# Swaps in a nanobody against Hexamita inflata peptidylprolyl isomerase

Target, peptidylprolyl isomerase from Hexamita inflata: MNIEKKILRPGDGQHFPLRGQTITIHYTGAFTNKTVFDSSRHRNQVYRFRLGLDQTIKAFDIFYQMSLREHVVIKVPWQLAYGELGLPNVVPPKTDVMFDLELLKID

Starting nanobody, numbered sequentially along its chain: QVQLVESGGGLVQAGGSLRLSCTASGYTVSRLTMAWYRQAPGKERELVAAIYEDGSTKYADSVKGRFTISRDNTKNTVSLQMDSLKPEDTAVYYCNAVKRNDPDFMIRHFWGQGTQVTVSS

Structure prediction before any mutation:
Amino acid sequence: MNIEKKILRPGDGQHFPLRGQTITIHYTGAFTNKTVFDSSRHRNQVYRFRLGLDQTIKAFDIFYQMSLREHVVIKVPWQLAYGELGLPNVVPPKTDVMFDLELLKID
Amino acid sequence: QVQLVESGGGLVQAGGSLRLSCTASGYTVSRLTMAWYRQAPGKERELVAAIYEDGSTKYADSVKGRFTISRDNTKNTVSLQMDSLKPEDTAVYYCNAVKRNDPDFMIRHFWGQGTQVTVSS
Repeated sequence: MNIEKKILRPGDGQHFPLRGQTITIHYTGAFTNKTVFDSSRHRNQVYRFRLGLDQTIKAFDIFYQMSLREHVVIKVPWQLAYGELGLPNVVPPKTDVMFDLELLKID
Repeated sequence: QVQLVESGGGLVQAGGSLRLSCTASGYTVSRLTMAWYRQAPGKERELVAAIYEDGSTKYADSVKGRFTISRDNTKNTVSLQMDSLKPEDTAVYYCNAVKRNDPDFMIRHFWGQGTQVTVSS
């Protein structure tokens, strides 16, 4: 299972988050037809979580490979997103998704 | 923090029955998607059955008609009744809970440690 990553804006190339650190991001999740199903930007609220501690979908481990202020779009196989069960009424089962991700802060 | 403890595994002859139980603590099962997965030696973990928050269910084709998932909100448990067992049902069975974070659509998975089911011919 591989995540396809396209860099929209490079990060600083120097500060990469480590397992257990709290990071601050913006994200927008969409289906492959570009319909948005979730977005921290639409809520006007940054998203914070501890990397590598199962607080998000598995695909967000991509942040290990992102430096501070990096902005990317990823295409995520369903196995690394919402899986066989999906998210009822939001993401169907076995549905590949895309995420626009921006790494704003590493604590 | 959701903790899951499985029980009810064991050794059974083909054609027999077992009932697995998964007791959750730290959160109500009625607000979770609960599932059973299994993993046989040398194989990938596979979904067996799931029960969604609204009570609807999903089954793997290989177990339809033989296995029944149910939820008991009073005991905060999810059970898997396994009838007409076959040797190919031999595996470690894992209880899984999926919790949605409000207001976002991120999810977290919680897993039990597993319970062995062995079906002898």

All structures and binding effects here are a model's best guesses, computed rather than measured.

## Trial 1: Lys58Ser

The starting nanobody is the reference. Its Lys58, in CDR2, hydrogen-bonds to the backbone of target Glu84. Lys58Ser probably impairs binding, as modelled, and is dropped. Serine makes no lasting contact, likely for lack of reach. Target Leu85 also loses its packing with binder Ala50 and its hydrogen bond from binder Tyr52.

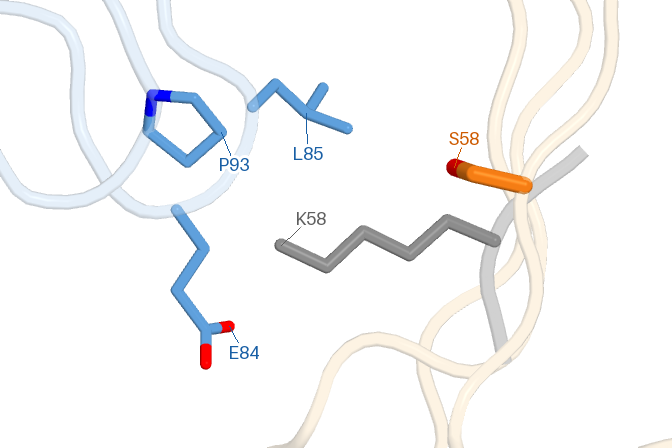
Lys58Ser, with the old side chain gray, the new one orange, and target Glu84, Leu85 and Pro93 blue. These views use one predicted model apiece and draw its polar contacts as dashes; some don't hold up in repeat predictions, and the text doesn't count them.

## Trial 2: Ala50Tyr/Tyr52Met/Ile107Thr

In CDR2, Ala50 and Tyr52 rest against target Leu85, and Tyr52 also bonds to its backbone and touches target Pro88. In CDR3, Ile107 meets target Ile57 and Tyr82. Entry for this set: a large predicted regression from the reference. No reliable bound arrangement emerges. Methionine lacks tyrosine's hydroxyl, but any of the swaps could be responsible.

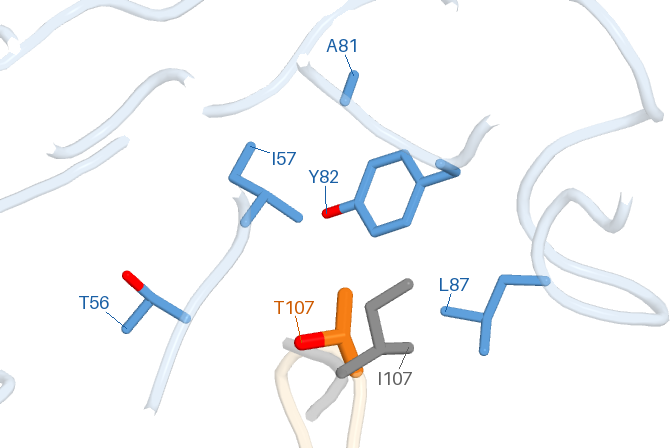
Ile107Thr with target Ile57, Tyr82 and Leu87.

## Trial 3: Ala35Arg/Tyr52Met/Asn101Gly/Phe105Met

Ala35 in CDR1 grazes target Leu85, which binder Tyr52 holds. In CDR3, Asn101 brushes target Tyr47 and Gln55, while Phe105 lies against target Phe37, Asp38, Leu87 and Val90, its backbone bonding to Asp38 and Tyr82. The takeaway for these swaps: predicted binding deteriorates. The nanobody's placement is uncertain, and the cause cannot be isolated.

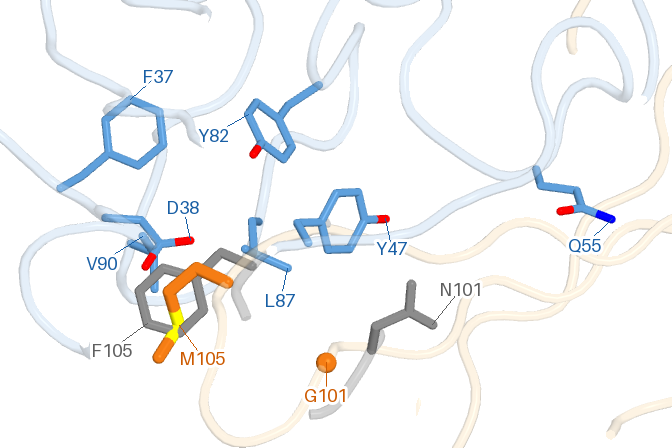
Phe105Met/Asn101Gly with target Phe37, Asp38, Tyr47 and Gln55.

## Trial 4: Arg108Leu

Arg108, in CDR3, leans on target Gln55. Arg108Leu probably impairs binding severely, according to the prediction. The new contacts cannot be read with confidence, though a wholly nonpolar side chain may be a poor partner for this polar patch.

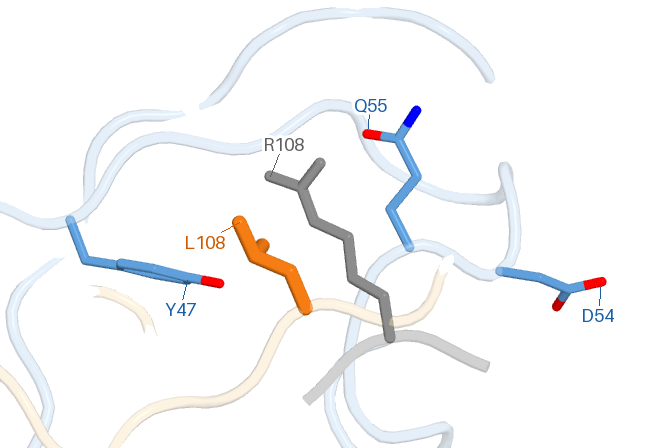
Arg108Leu with target Tyr47, Asp54 and Gln55.

## Trial 5: Ala50Val

Binder Ala50 touches target Leu85. Entry for Ala50Val: a steep regression from the reference in computed binding. There is no dependable pose to inspect, but valine's two extra methyl groups may crowd a space that fits alanine.

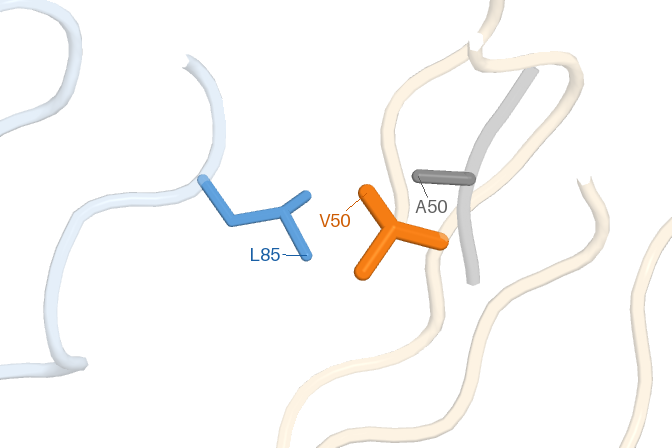
Ala50Val with target Leu85.

## Trial 6: Ile107Tyr

Binder Ile107 sits against target Ile57 and Tyr82. The takeaway for Ile107Tyr: predicted binding deteriorates sharply. The complex is too uncertain to assign contacts. A large, rigid ring plausibly cannot fit where the aliphatic side chain does.

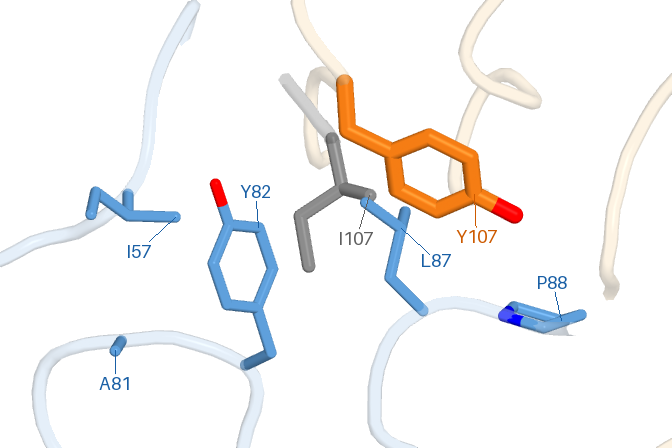
Ile107Tyr with target Ile57, Ala81 and Tyr82.

## Trial 7: Arg100Met

Arg100, in CDR3, lies against target Leu87. Arg100Met probably weakens modelled binding a great deal. No trustworthy pose results, and the old contact does not explain the loss, since methionine should suit a leucine neighbor.

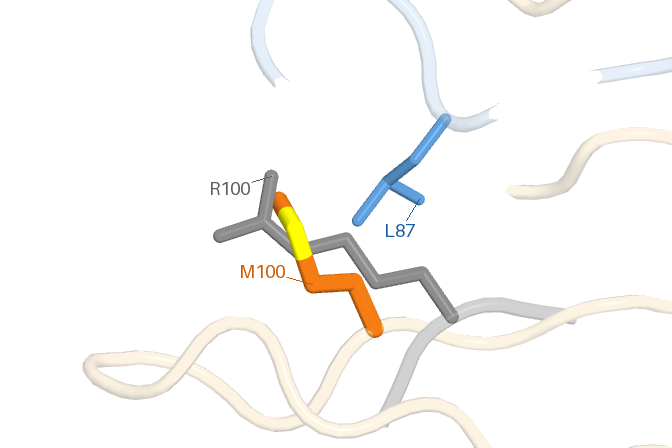
Arg100Met with target Leu87.

## Trial 8: Ala50His

Binder Ala50 offers target Leu85 just a methyl side chain. Entry for Ala50His: a large predicted regression from the reference. The bound geometry is unresolved. Alongside valine and the tyrosine-containing set, histidine suggests that this position has little room.

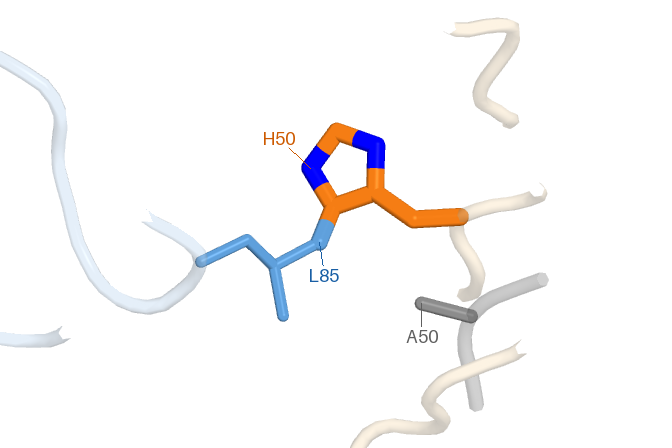
Ala50His with target Leu85.

## Trial 9: Tyr52Phe/Lys58Ser/Asn101Tyr/Arg108Leu

Binder Tyr52 and Lys58 bond to the target backbone at Leu85 and Glu84, respectively. Binder Asn101 skims target Tyr47 and Gln55, and binder Arg108 rests on that glutamine. The takeaway for this combination: expected binding deteriorates greatly, and the starting nanobody remains the reference. No placement is convincing. Lys58Ser and Arg108Leu each hurt alone, so both likely contribute.

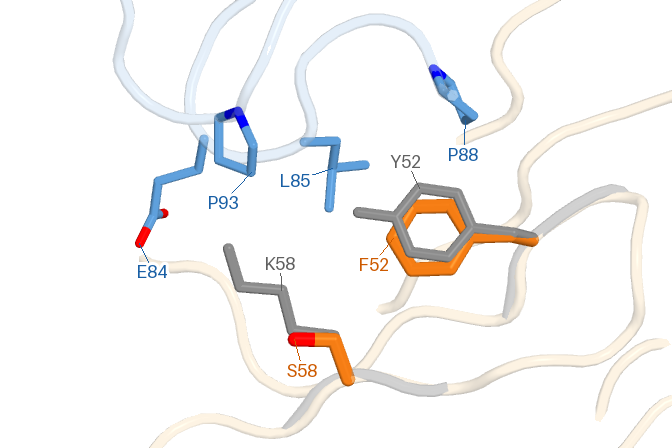
Tyr52Phe/Lys58Ser, laid onto the earlier design's pose, with target Glu84, Leu85 and Pro88.

## Trial 10: Thr28Ser/Asp102Tyr/Phe105Gln/Ile107Leu

Thr28 in CDR1 and Asp102 in CDR3 have no persistent target contacts. Binder Phe105 fits against target Phe37, Asp38, Leu87 and Val90, and binder Ile107 against target Ile57 and Tyr82. This set probably improves binding, as modelled, and becomes the reference.

Binder Ser28 and Tyr102 remain unengaged. Gln105 keeps the backbone bonds to target Asp38 and Tyr82 but loses Phe37. Leu107 touches target Tyr82 and Leu87 and bonds backbone to backbone with target Thr56. Elsewhere in the binder, Pro103 reaches target Arg43, Lys58 loses its hydrogen bond, and Asp104 no longer sits close to target Asp38. Reduced charge repulsion may help, but no single swap can take the credit.

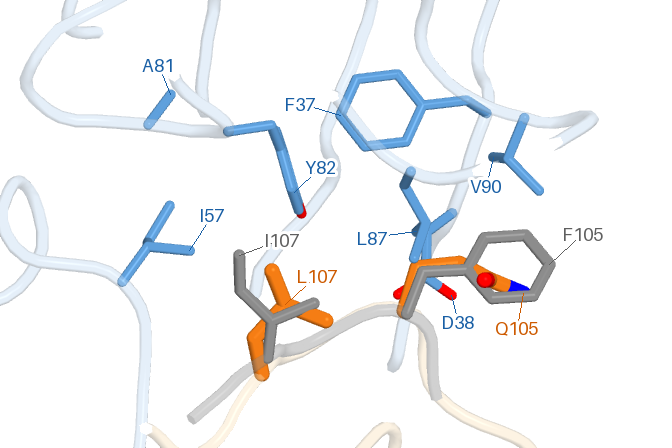
Phe105Gln/Ile107Leu with target Phe37, Asp38, Ile57, Tyr82 and Leu87.

## Trial 11: Asp104Ser

Asp104, in CDR3, rests on target Tyr47. Entry for Asp104Ser: a predicted improvement on the reference, carried forward. Serine keeps that contact, and binder Asn101 gains a hydrogen bond to the backbone of target Gln55. The benefit may come from this bond, or from removing a negative charge in the neighborhood of target Asp38.

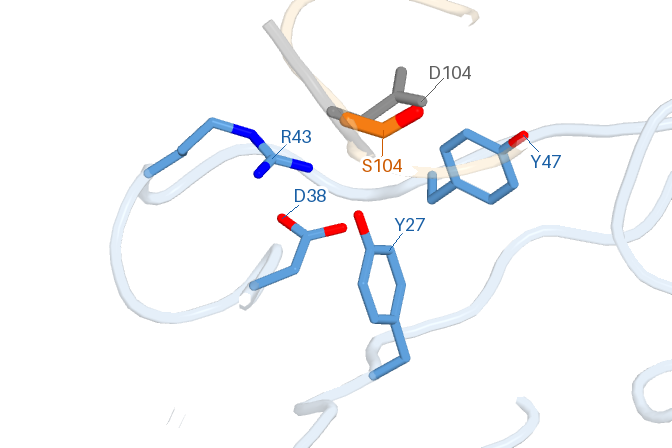
Asp104Ser with target Tyr27, Asp38, Arg43 and Tyr47.

## Trial 12: Arg100Gln

Binder Arg100 still lies along target Leu87. The takeaway for Arg100Gln: computed binding deteriorates, so arginine stays. Glutamine only grazes the leucine. Since methionine also fares poorly, arginine's length or charge may matter more than hydrophobicity.

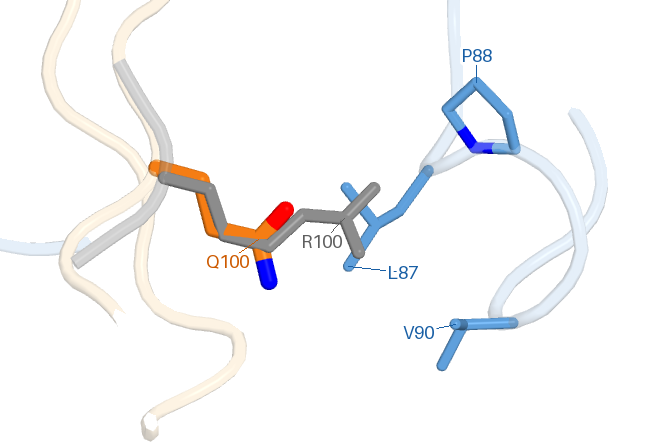
Arg100Gln with target Leu87, Pro88 and Val90.

## Trial 13: Tyr52Val

Binder Tyr52 covers target Leu85 and Pro88 and bonds to the Leu85 backbone. Tyr52Val probably impairs predicted binding and is set aside. Valine retains only the proline contact. Losing both the ring's packing and the hydrogen bond at the leucine is the likely cost.

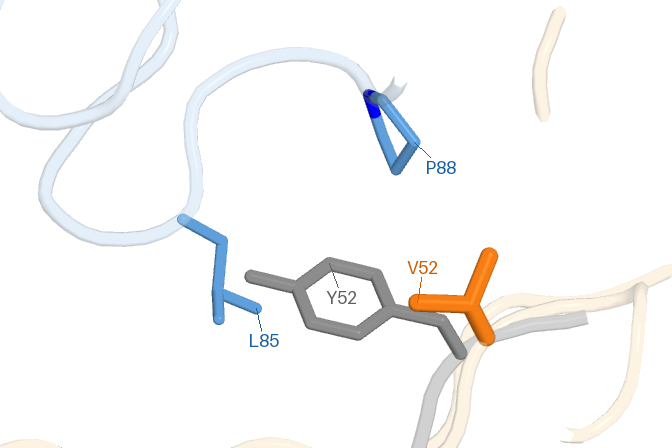
Tyr52Val with target Leu85 and Pro88.

## Trial 14: Gln105Phe

Binder Gln105 touches target Asp38, Leu87 and Val90, with backbone bonds to Asp38 and Tyr82. Entry for Gln105Phe: a modelled improvement, making this the new reference. The contact partners are unchanged, but phenylalanine likely suits the nonpolar leucine and valine better than an amide does. Trial 10 may therefore owe its gain to the other swaps.

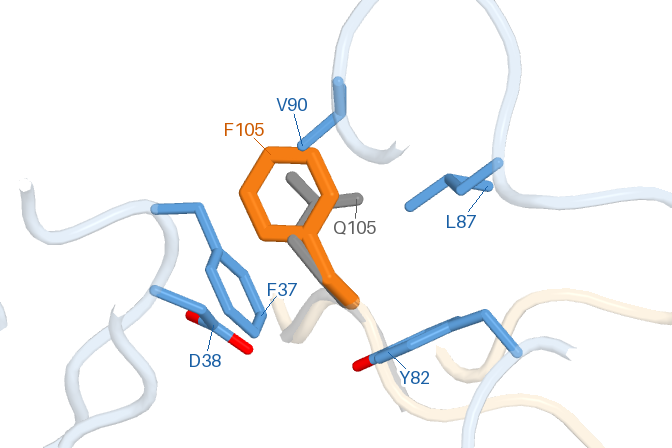
Gln105Phe with target Asp38, Tyr82, Leu87 and Val90.

## Trial 15: Arg108Tyr

Binder Arg108 now contacts target Asp54 and Gln55 and bonds to the Asp54 backbone. The takeaway for Arg108Tyr: predicted binding deteriorates, and the reference stands. Tyrosine keeps only target Gln55, whose backbone loses its bond with binder Asn101. The ring may disturb this polar network.

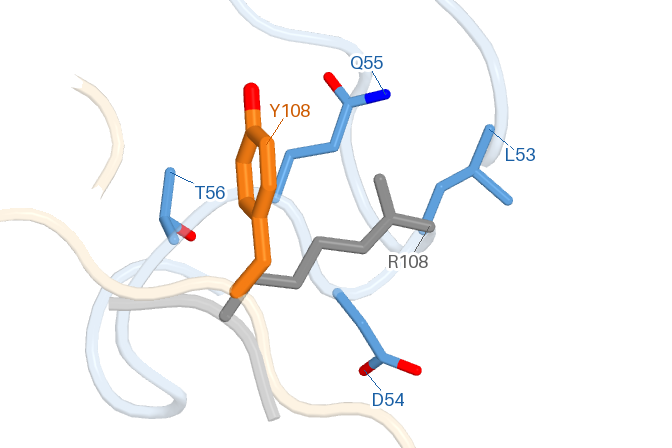
Arg108Tyr with target Asp54, Gln55 and Thr56.

## Trial 16: Met106Leu/Leu107Ile/Arg108Gln

Met106, in CDR3, occupies a pocket of target Tyr27, Tyr47, Ile57, Phe60 and Phe99. Binder Leu107 touches target Tyr82, and binder Arg108 holds target Asp54 and Gln55. Together the swaps probably improve computed binding, and all enter the reference.

Leu106 keeps the pocket's aromatic partners. Ile107 stays on target Tyr82 and forms a backbone-to-backbone bond with target Ile57. Gln108 keeps target Gln55 but gives up Asp54, so that bond appears dispensable here. The loop may seat better, though the individual contributions cannot be separated.

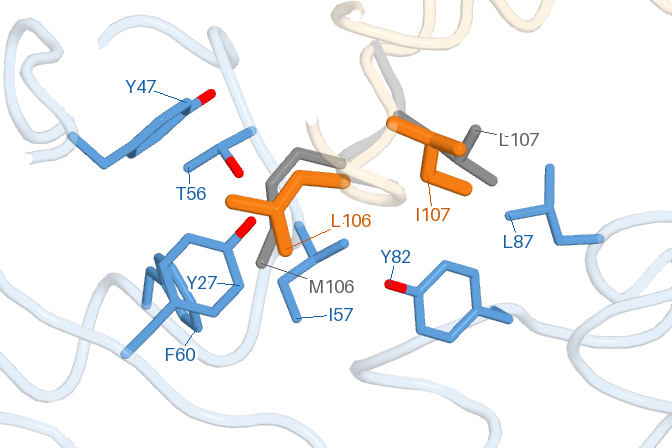
Met106Leu/Leu107Ile with target Tyr27, Tyr47, Ile57, Phe60 and Tyr82.

## Trial 17: Pro103Gly/Ser104Thr/Phe105Pro/Leu106Met

Binder Pro103 rests on target Arg43, and binder Ser104 skims target Tyr27, Asp38, Arg43 and Tyr47. Along the same loop, Phe105 bonds to target Asp38 and Tyr82, and Leu106 fills the aromatic pocket. Entry for this set: a large predicted regression from the reference.

Gly103 bonds through its backbone to target Arg43, Thr104 meets target Tyr47, and Met106 misses target Phe99. Pro105 loses the bond to target Asp38 and the packing against Leu87 and Val90, although binder Arg100 regains that leucine. Proline has no backbone NH to donate, making it a plausible but unproven cause.

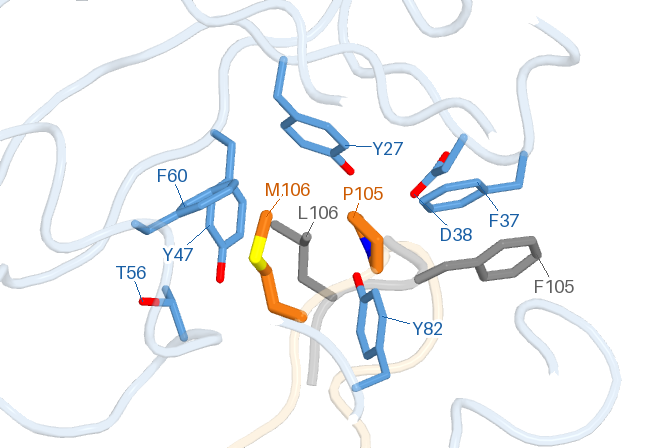
Phe105Pro/Leu106Met with target Tyr27, Asp38, Phe60 and Tyr82.

## Trial 18: Asn101Val/Pro103Asn/Phe105Leu/Ile107Val

Binder Asn101 hydrogen-bonds to target Tyr47 and the Gln55 backbone. Further along CDR3, Pro103 touches target Arg43, Phe105 meets target Asp38, Leu87 and Val90, and Ile107 bonds to target Ile57. The takeaway for these swaps: modelled binding deteriorates markedly, and none is kept.

Val101 still touches target Tyr47 but loses both hydrogen bonds, and Val107 loses its backbone bond. Leu105 keeps phenylalanine's partners. New bonds from Asn103 to target Arg43 and Gln45, and from binder framework Leu47 to target Glu84, apparently fail to compensate.

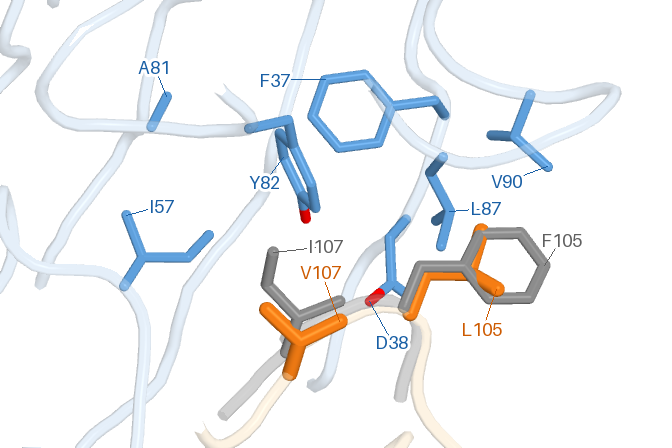
Phe105Leu/Ile107Val with target Asp38, Ile57, Tyr82 and Leu87.

## Trial 19: Tyr52Phe/Phe105Tyr/Ile107Arg

Binder Tyr52 bonds to target Leu85, binder Phe105 lies against target Asp38, Leu87 and Val90, and binder Ile107 engages target Ile57 and Tyr82. The combination probably impairs binding heavily, as predicted, leaving the reference unchanged.

Phe52 keeps its packing but loses the hydrogen bond. Tyr105 and Arg107 preserve their predecessors' contacts, and the arginine adds bonds to the backbones of target Tyr82 and Gly86. The lost bond, or the cost of burying a hydroxyl and a charge among nonpolar residues, may outweigh these additions.

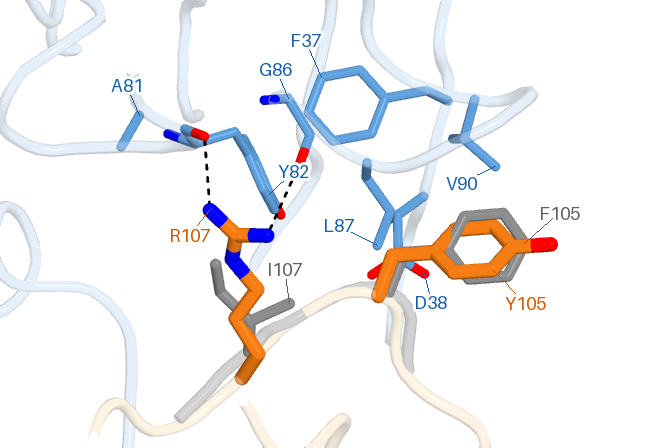
Phe105Tyr/Ile107Arg with target Asp38, Tyr82, Gly86 and Leu87.

## What the predictions favor

The best design comes from trial 16 and is predicted to bind far better than the start, with a confidently modelled interface. Its net swaps are Thr28Ser/Asp102Tyr/Asp104Ser/Met106Leu/Arg108Gln, of which only Asp104Ser is tested alone.

Final nanobody: QVQLVESGGGLVQAGGSLRLSCTASGYSVSRLTMAWYRQAPGKERELVAAIYEDGSTKYADSVKGRFTISRDNTKNTVSLQMDSLKPEDTAVYYCNAVKRNYPSFLIQHFWGQGTQVTVSS

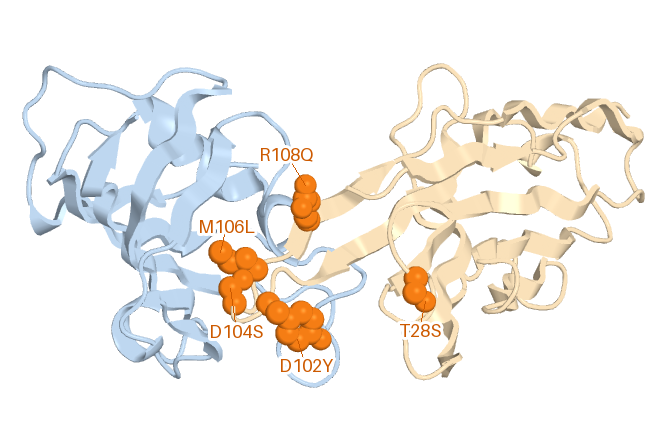
The whole final complex, with the target pale blue, the binder pale orange and side chains that differ from the start as orange spheres.

CDR3 carries most of the interface. The predictions favor a hydrophobic run there: Phe105 against target Leu87 and Val90, Leu106 in the aromatic pocket, and Ile107 against target Tyr82, anchored by backbone bonds to target Asp38, Tyr82 and Ile57. Around that run, they favor hydrogen-bonding Asn101, uncharged Ser104, long Arg100 and a flexible polar residue, glutamine or arginine, at 108. A second patch meets target Glu84 and Leu85 through binder Leu47, Tyr52 and Lys58, with a small alanine at 50.

On the binder, the predictions argue against added bulk at 50, shorter side chains at 52, 58 or 100, aspartate at 104, tyrosine at 107, and leucine or tyrosine at 108. Proline at 105, arginine at 107 and valine at 101 also look unfavorable, although that evidence comes only from combined swaps.